# Editing an antibody Fv against an Okeania phosphoesterase domain protein

The target is a calcineurin-like phosphoesterase domain-containing protein from an unclassified Okeania, possibly just one domain of it: MRIVMGHLPFYAVAPTKNKMGDVLAKADELITMLEKYNVHLYISGHHHAYFPGYKGNLKLLYSGALGSGPRTLIGSDLSPRNTLTVVDINLEENQSFYTTYDMNTLAVVDPQELPEKITGINGSVLREKEASLKSKIKS

The starting Fv: VH: DVQLQESGPSLVKPSQTLSLTCSVTGDSITYSASSWIRKFPGNRLEYMGYVFLDGNTNYNPSLKSRISITRDTSKNQYYLDLNSVTTEDTATYYCANGIFQYWGQGTLVTVSA VL: DIVLTQSPATLSVTPGNSVSLSCRASQSVSSYLHWYQQKSHESPRLLIKYASIRESGIPSRFRGRGRGTRFRLSINSVETEDFGMYFCQQQYNKQYTFGGGTKLEIK

This is the structural model for those sequences.
């Protein structure tokens, strides 16, 4: 399984970061390249807003701010939240699952609270399918 | 579905330790905050403390010298110990998760000589 | 401690009428304010989380609003099953606190 980490995301998810310079240039070309090399997951930061996204077959995990200035999501009325994401990987099935915690309440973030689609200047990202965003992980 | 259930004594004498168990089914306590809340006579709710997925605890400062919250992840259970109880600790004790989305049924503990 | 003050302490209503319950915080809790219902001999039930988000399975007649220090829970067209205690609770800091409650009773 291949996982790529970068500072900048491909698509904007936070209103104050919805501009060139805060997203990767040539996002569609880079995504096509990552898919060609069977990259499973791209992890990014910078936007300080958790969003479990995907584009095509590529998972796009936006890492939230753990303890610094969190930001809202484009199209969401919810207050900014500090988050911690735990990624569980099943190598036999080539799958990954996210469990994300609000660091104030220590509750698992309900996927239904997140926008289904976020559109910014560089394109759109869809919320990951519910099967990958389990609110609970059975042992 | 997630279910929580409290168990333990219904009567405890002053100066003793109150010990309760929360049994959890339908989810693993290793991926959730595990909390205790109590309700006094007169409908006042008090948060007591939690243990988080990493084993770290947080306690209400009013109880900090007397409270211990522990867990056994192999049994999917977590525990409350409250030392040196008085009659003022008479309450219904609840276990609950995160935002207190799931609650146990509650267990009344009376502290009386 | 962040003190939550609920008013009124008791609210009498005829079924079918609408009501609004108040919760005031002694300092800002942002949107970290939750609402619970507790009926006699039952455990508390989460109604509204993060000031305005209805928990799954909660009827649409329950609405929460507010931010900072002033919050309200509205119940449109109260039904007989709605009578009981209502509590607000903050999780802005880790010293989580509850309000004193509002009793909703039949008029």
């Amino acid at each position: 399984m291949r996982i790529v980490m970068g500072h900048l995301p491909f698509y904007a998810v936070a209103p104050t970061k919805n501009k060139m310079g805060d997203v990767l240039a040539k996002a569609d070309e880079l995504i096509t390249m990552l898919e060609k090399y069977n990259v499973h997951l791209y992890i990014s930061g910078h936007h300080h807003a958790y969003f479990p996204g995907y584009k095509g077959n590529l998972k796009l995990l936006y890492s939230g701010a753990l303890g610094s200035g969190p930001r809202t999501l484009i199209g969401s009325d919810l207050s900014p939240r500090n988050t911690l994401t735990v990624v569980d990987i099943n190598l036999e099935e080539n799958q990954s699952f996210y469990t994300t915690y609000d660091m104030n309440t220590l509750a698992v973030v309900d996927p239904q609270e997140l926008p289904e689609k976020i559109t910014g200047i560089n394109g759109s990202v869809l919320r990951e399918k519910e099967a990958s965003l389990k609110s609970k992980i059975k042992s | 579905d997630v279910q929580l259930q409290e168990s333990g004594p219904s009567l405890v004498k002053p100066s003793q330790t109150l010990s309760l168990t929360c049994s959890v089914t339908g989810d693993s306590i290793t991926y959730s905050a595990s909390s205790w809340i109590r309700k006094f006579p007169g409908n006042r709710l008090e948060y007591m403390g939690y243990v988080f997925l990493d084993g770290n605890t947080n306690y209400n400062p009013s109880l900090k010298s007397r409270i211990s919250i522990t867990r056994d992840t192999s049994k999917n259970q977590y525990y409350l110990d409250l030392n040196s109880v008085t009659t003022e600790d008479t309450a219904t004790y609840y276990c609950a998760n995160g935002i207190f989305q799931y609650w146990g049924q509650g267990t009344l503990v009376t502290v009386s000589a | 401690d962040i003190v939550l003050t609920q008013s009124p302490a008791t609210l009498s209503v005829t079924p079918g009428n609408s009501v609004s319950l108040s919760c005031r915080a002694s300092q800002s809790v942002s949107s970290y304010l939750h609402w619970y219902q507790q009926k006699s001999h039952e455990s508390p039930r989460l109604l509204i989380k993060y000031a305005s988000i209805r928990e799954s399975g909660i009827p649409s007649r329950f609405r929460g609003r507010g931010r900072g220090t002033r919050f309200r829970l509205s119940i449109n067209s109260v039904e007989t099953e709605d009578f009981g205690m209502y509590f607000c609770q903050q999780q802005y800091n880790k010293q989580y606190t509850f309000g004193g409650g509002t009793k909703l009773e039949i008029k």

Numbering is sequential along each chain. Binder residues carry a VH or VL label, and unlabelled residues belong to the target. The structures are predicted and the outcomes are computed from them, so nothing here is measured.

The site centers on target residues 101 to 107, two short stretches of strand joined by a loop. VH meets the hydrophobic side chains of Tyr101 and Leu106. VL covers the more polar Asp102, Asn104 and Thr105, and reaches out to Leu78, Ser79, Asp110 and Glu113.

Each step edits the reference, meaning the best design so far, and is compared with it.

## VH around Lys136 and Tyr101

The first step, VH Y102E, is strongly disfavored by the calculation. VH Tyr102, in CDR-H3, only grazes Lys136, and with glutamate the Fv has no reliable placement. An acid near a lysine looks attractive, but the ring may be needed to support the Fv itself. Its faint target contact cannot explain such a drop.

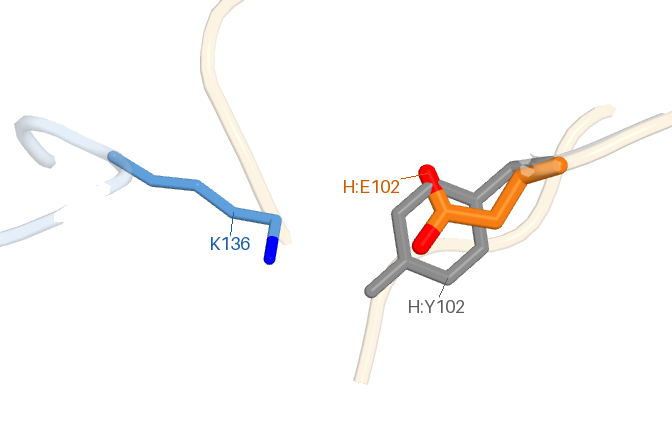
VH Y102E near Lys136, laid onto the earlier pose, with the old side chain gray, the new one orange and target residues blue. Here and below, any dashes link polar atoms that lie close in one sampled model; the text counts only contacts that most of the models share.

With VH F52I, predicted binding is much weaker. VH Phe52, in CDR-H2, lies against both Tyr101 and Leu106, whereas the isoleucine variant finds no dependable pose. Isoleucine is hydrophobic too, but its branched shape probably cannot replace a flat ring here.

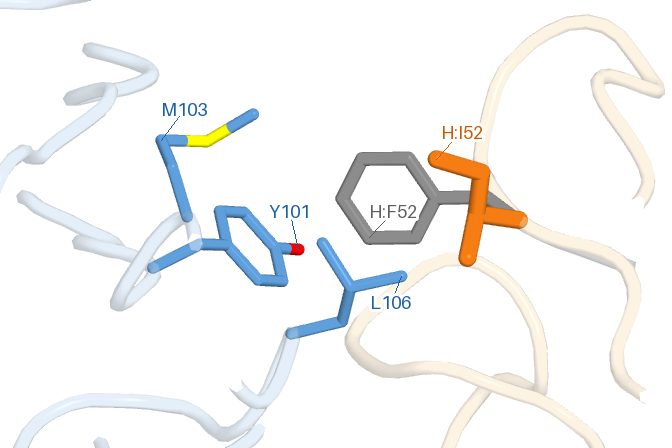
VH F52I laid onto the earlier pose, with Tyr101, Met103 and Leu106.

VH Y31L ranks about level with the reference. This CDR-H1 position hydrogen-bonds to Tyr101 through its backbone, which leucine does just as well. The starting design remains the reference.

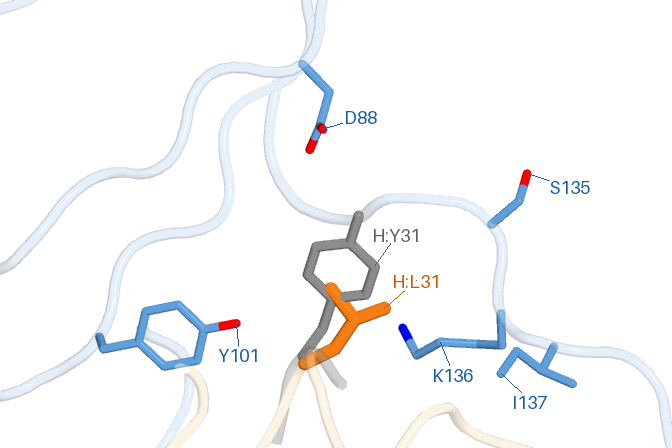
VH Y31L with Tyr101, Lys136 and neighboring target residues.

## VH loops and the Leu106 strand

VH S32N + N58G is predicted to bind more tightly. VH Ser32 merely brushes Tyr101, while the longer asparagine hydrogen-bonds to the backbone of Val108. Amides make good partners for exposed strand backbone. VH position 58, in CDR-H2, has no lasting target contact before or after.

Elsewhere, VH Tyr31 picks up Lys136 and VL Lys94 settles against Leu106, while VL Tyr50 loses its hydrogen bond to Asp102. The Val108 bond is a plausible contributor, but neither edit is tested alone. Both carry forward.

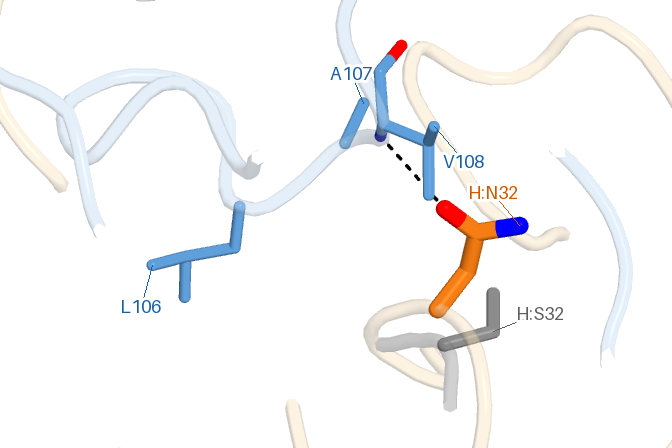
VH S32N beside Leu106, Ala107 and Val108.

The calculation favors VH Q101K, which joins the reference. Neither glutamine nor lysine at this CDR-H3 position makes steady contact with the target. VH Tyr31 even lets go of Lys136, and VH Ile99 of Thr105, so the contacts do not explain the gain.

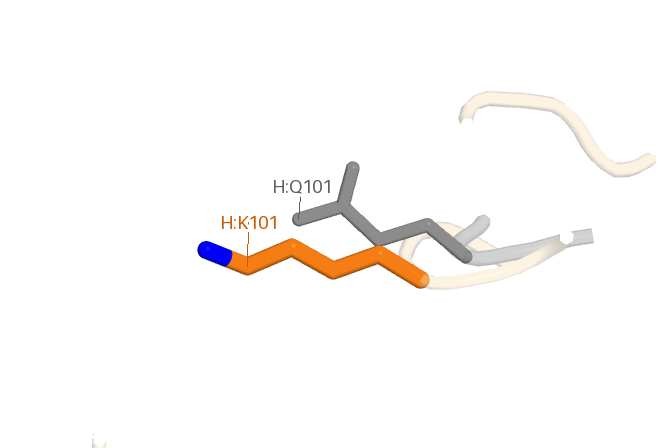
VH Q101K, with no target residue close enough to draw.

VH F52V ranks lower. Valine still reaches Leu106 but gives up Tyr101, and VH Ile99 returning to Thr105 does not make up the difference. This again suggests that the ring is needed to span both residues, though it leaves open why valine keeps a pose when isoleucine does not.

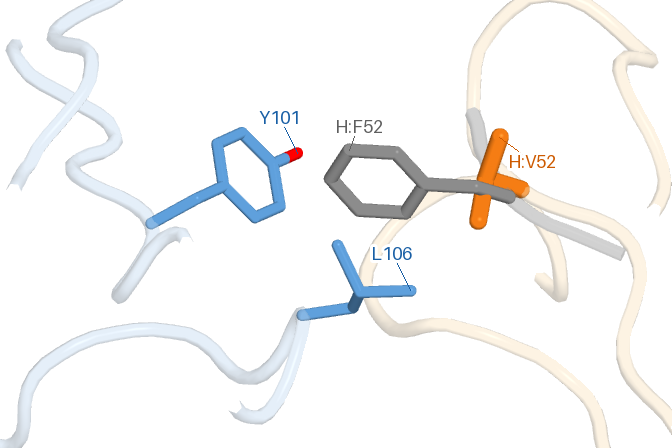
VH F52V with Tyr101 and Leu106.

## VL at the Ser79 loop

Predicted binding is weaker for VL S30I. In the reference, VL Ser30 of CDR-L1 hydrogen-bonds to Ser79, which isoleucine only skims. VL Tyr50 also loses Arg81 and Glu113, and VL Arg67 loses the Asp77 backbone, although VH Ile99 regains Thr105. A bulky nonpolar group may disturb the fit along this loop.

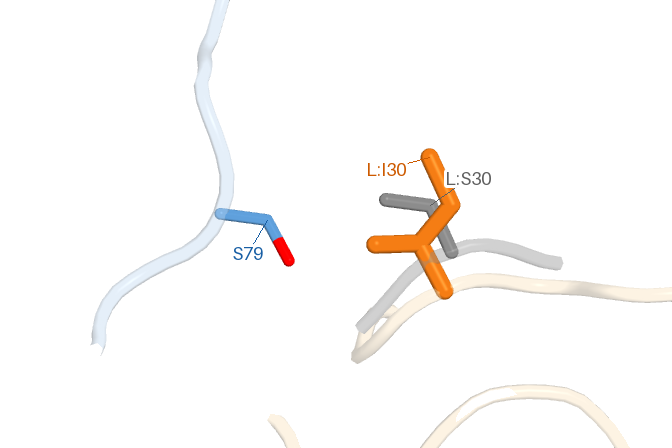
VL S30I next to Ser79.

VL S30G ranks higher and becomes the reference. Glycine also gives up the hydrogen bond to Ser79, as does VL Arg67. In exchange, VL Ser31 adds hydrogen bonds to Ser79 involving the backbone of each residue, and VL Lys49 comes to rest against Gln112.

Since both position 30 variants lose the serine's bond, that loss alone cannot account for the isoleucine result. More likely, a small, flexible residue lets the two loops sit closer together.

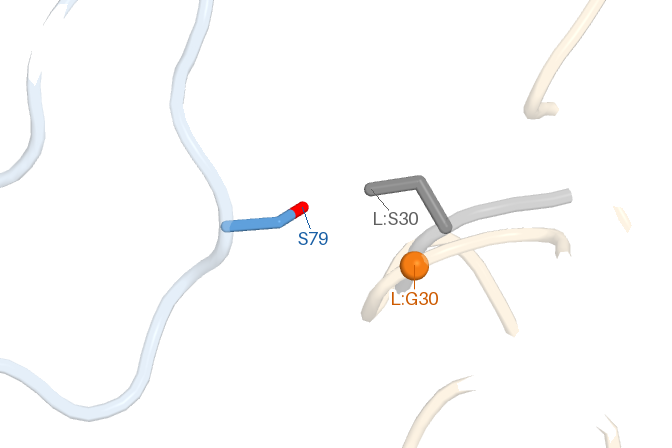
VL S30G next to Ser79.

VL S31T + I53N leaves predicted binding essentially unchanged. Threonine retains a hydroxyl, keeps the Ser79 hydrogen bonds and adds contact with Leu78. In CDR-L2, VL Ile53 lies against Leu78, Gln112 and Glu113, whereas asparagine makes only glancing contact with Leu78 and Glu113. VL Lys49 and VL Arg54 lose Gln112, and VL Arg67 lifts off Ser79. A gain and a loss may cancel, or both edits may be neutral. Neither is kept.

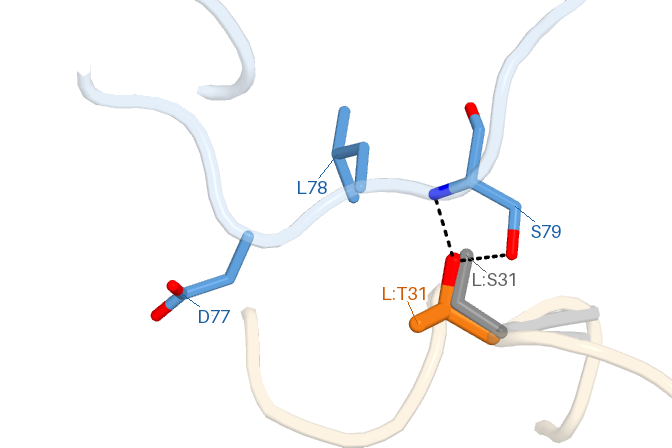
VL S31T with Asp77, Leu78 and Ser79.

## CDR-H2 and Leu106

VH Y50I is predicted to bind far more weakly. The VH Tyr50 ring rests on Leu106, while isoleucine holds no steady target contact and the Fv docks differently. The broad aromatic face probably helps fix the binder's orientation.

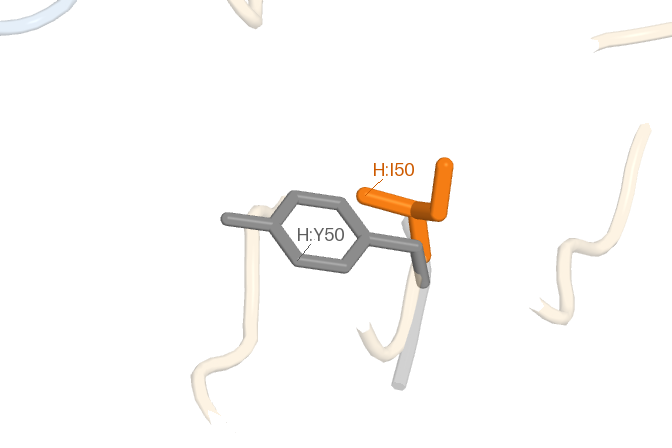
VH Y50I, with the old binder laid onto the new pose and no target residue close enough to draw.

VH F52Y ranks far below the reference. Only a hydroxyl is added, yet the pose changes and the ring leaves Tyr101 and Leu106 for Gly69 and Pro70. The original spot may lack room or a partner for that polar group. Together with the isoleucine and valine results, this points to a preference for a ring that is wholly nonpolar.

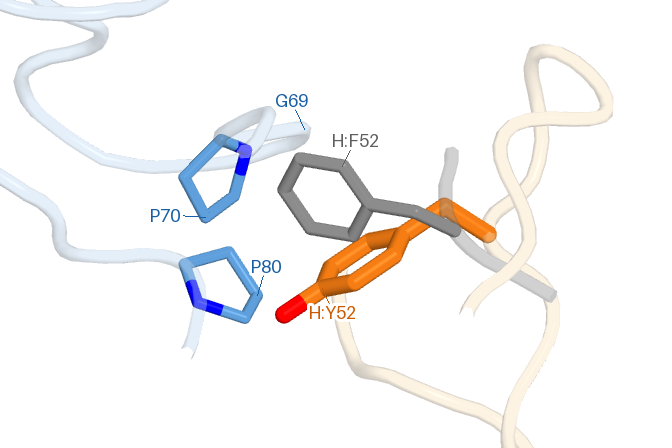
VH F52Y near Gly69, Pro70 and Pro80, with the old binder laid onto the new pose.

## VL around Gln112 and Asp102

The calculation is indifferent to VL S56T, so the reference stands. VL Ser56 sits at the rim in CDR-L2, just within reach of Gln112, and threonine has no regular contact. VL Glu55 moves near the like-charged Asp110 without an evident net cost.

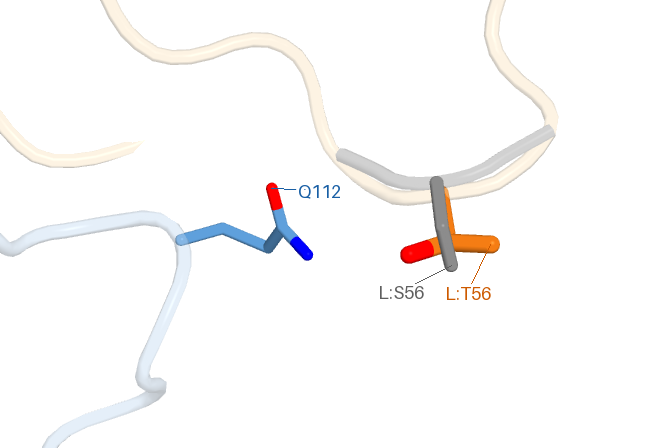
VL S56T near Gln112.

For VH Y31D + VL Y32K, predicted binding is much weaker. The aspartate keeps the backbone hydrogen bond to Tyr101. VL Tyr32, in CDR-L1, hydrogen-bonds to Asp102 and covers Asp102, Asn104 and Thr105. Lysine forms a salt bridge with Asp102 and bonds to the Pro80 backbone, but of the ring's packing it keeps only Asn104.

VL Tyr50 regains Asp102 and VL Tyr96 moves against Asn104 and Thr105, while VL Lys49, VL Ile53 and VL Arg54 all lose Gln112. Losing the ring is a reasonable suspect, but the new VH charge could also be responsible. Tolerance of leucine at VH position 31 does not establish tolerance of aspartate.

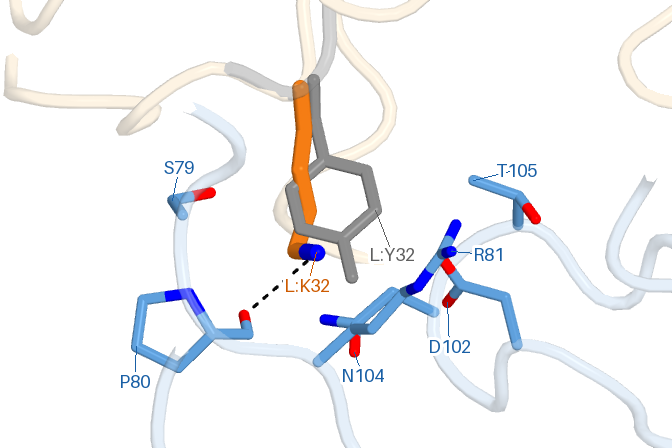
VL Y32K with Pro80, Asp102, Asn104, Thr105 and nearby target residues.

VL Y50E is disfavored by the calculation. VL Tyr50, in CDR-L2, nestles against Leu78, Thr105 and Glu113 and hydrogen-bonds to Arg81 and Thr105. Glutamate makes a salt bridge with Arg81 but also sits close to the acidic Asp102 and Glu113. VL Lys49 loses its Asp110 salt bridge and its packing against Gln112 and Glu113. Repulsion and lost packing probably outweigh the new ion pair.

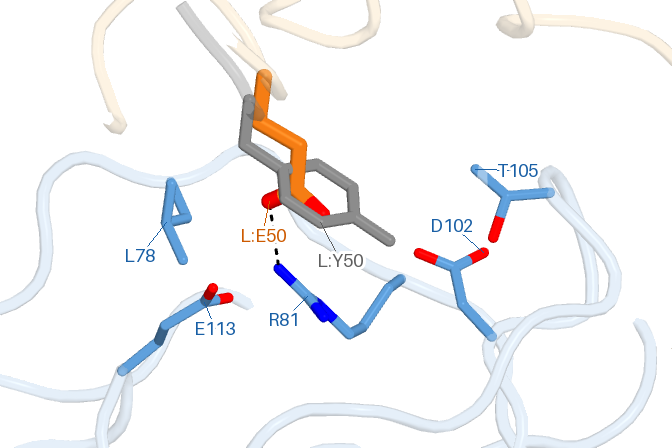
VL Y50E among Leu78, Arg81, Asp102, Thr105 and Glu113.

## The complex as a whole

The best design carries VH S32N + N58G + Q101K and VL S30G. It ranks far higher than the start, and its interface is predicted with confidence.

Its sequence: VH: DVQLQESGPSLVKPSQTLSLTCSVTGDSITYNASSWIRKFPGNRLEYMGYVFLDGNTGYNPSLKSRISITRDTSKNQYYLDLNSVTTEDTATYYCANGIFKYWGQGTLVTVSA VL: DIVLTQSPATLSVTPGNSVSLSCRASQSVGSYLHWYQQKSHESPRLLIKYASIRESGIPSRFRGRGRGTRFRLSINSVETEDFGMYFCQQQYNKQYTFGGGTKLEIK

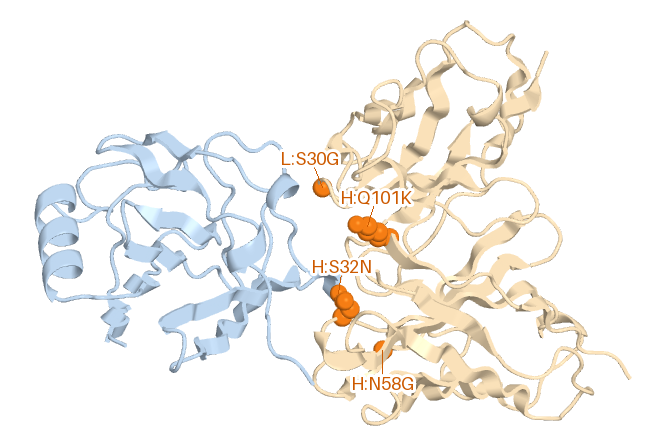
The final complex, with the target pale blue, the binder pale orange and the side chains that differ from the start as orange spheres.

## What the target wants

The predictions favor aromatic rings over the central patch: VH Phe52 across Tyr101 and Leu106, and VH Tyr50 on Leu106. They also favor VL Tyr50 between Leu78, Arg81 and Thr105. VL Tyr32 over the Asp102 loop looks worth keeping, though it is only changed as part of a pair.

At the Ser79 loop, the preferred arrangement is glycine at VL position 30 beside a small hydroxyl residue at VL position 31. Framework VL Lys49 complements Asp110 and Glu113, and CDR-L3 bonds to the backbone from Met103 to Thr105, but neither is tested directly. VH Asn32 and VH Gly58 are favored together, and VH Lys101 is favored for reasons that remain unclear.

The predictions argue against branched aliphatic replacements for the CDR-H2 rings, a hydroxyl on VH Phe52, bulk at VL position 30, and glutamate at VH position 102 or VL position 50. Both variants that trade a VL tyrosine for a salt bridge rank lower, so check what packing a new charge removes and which like charges surround it.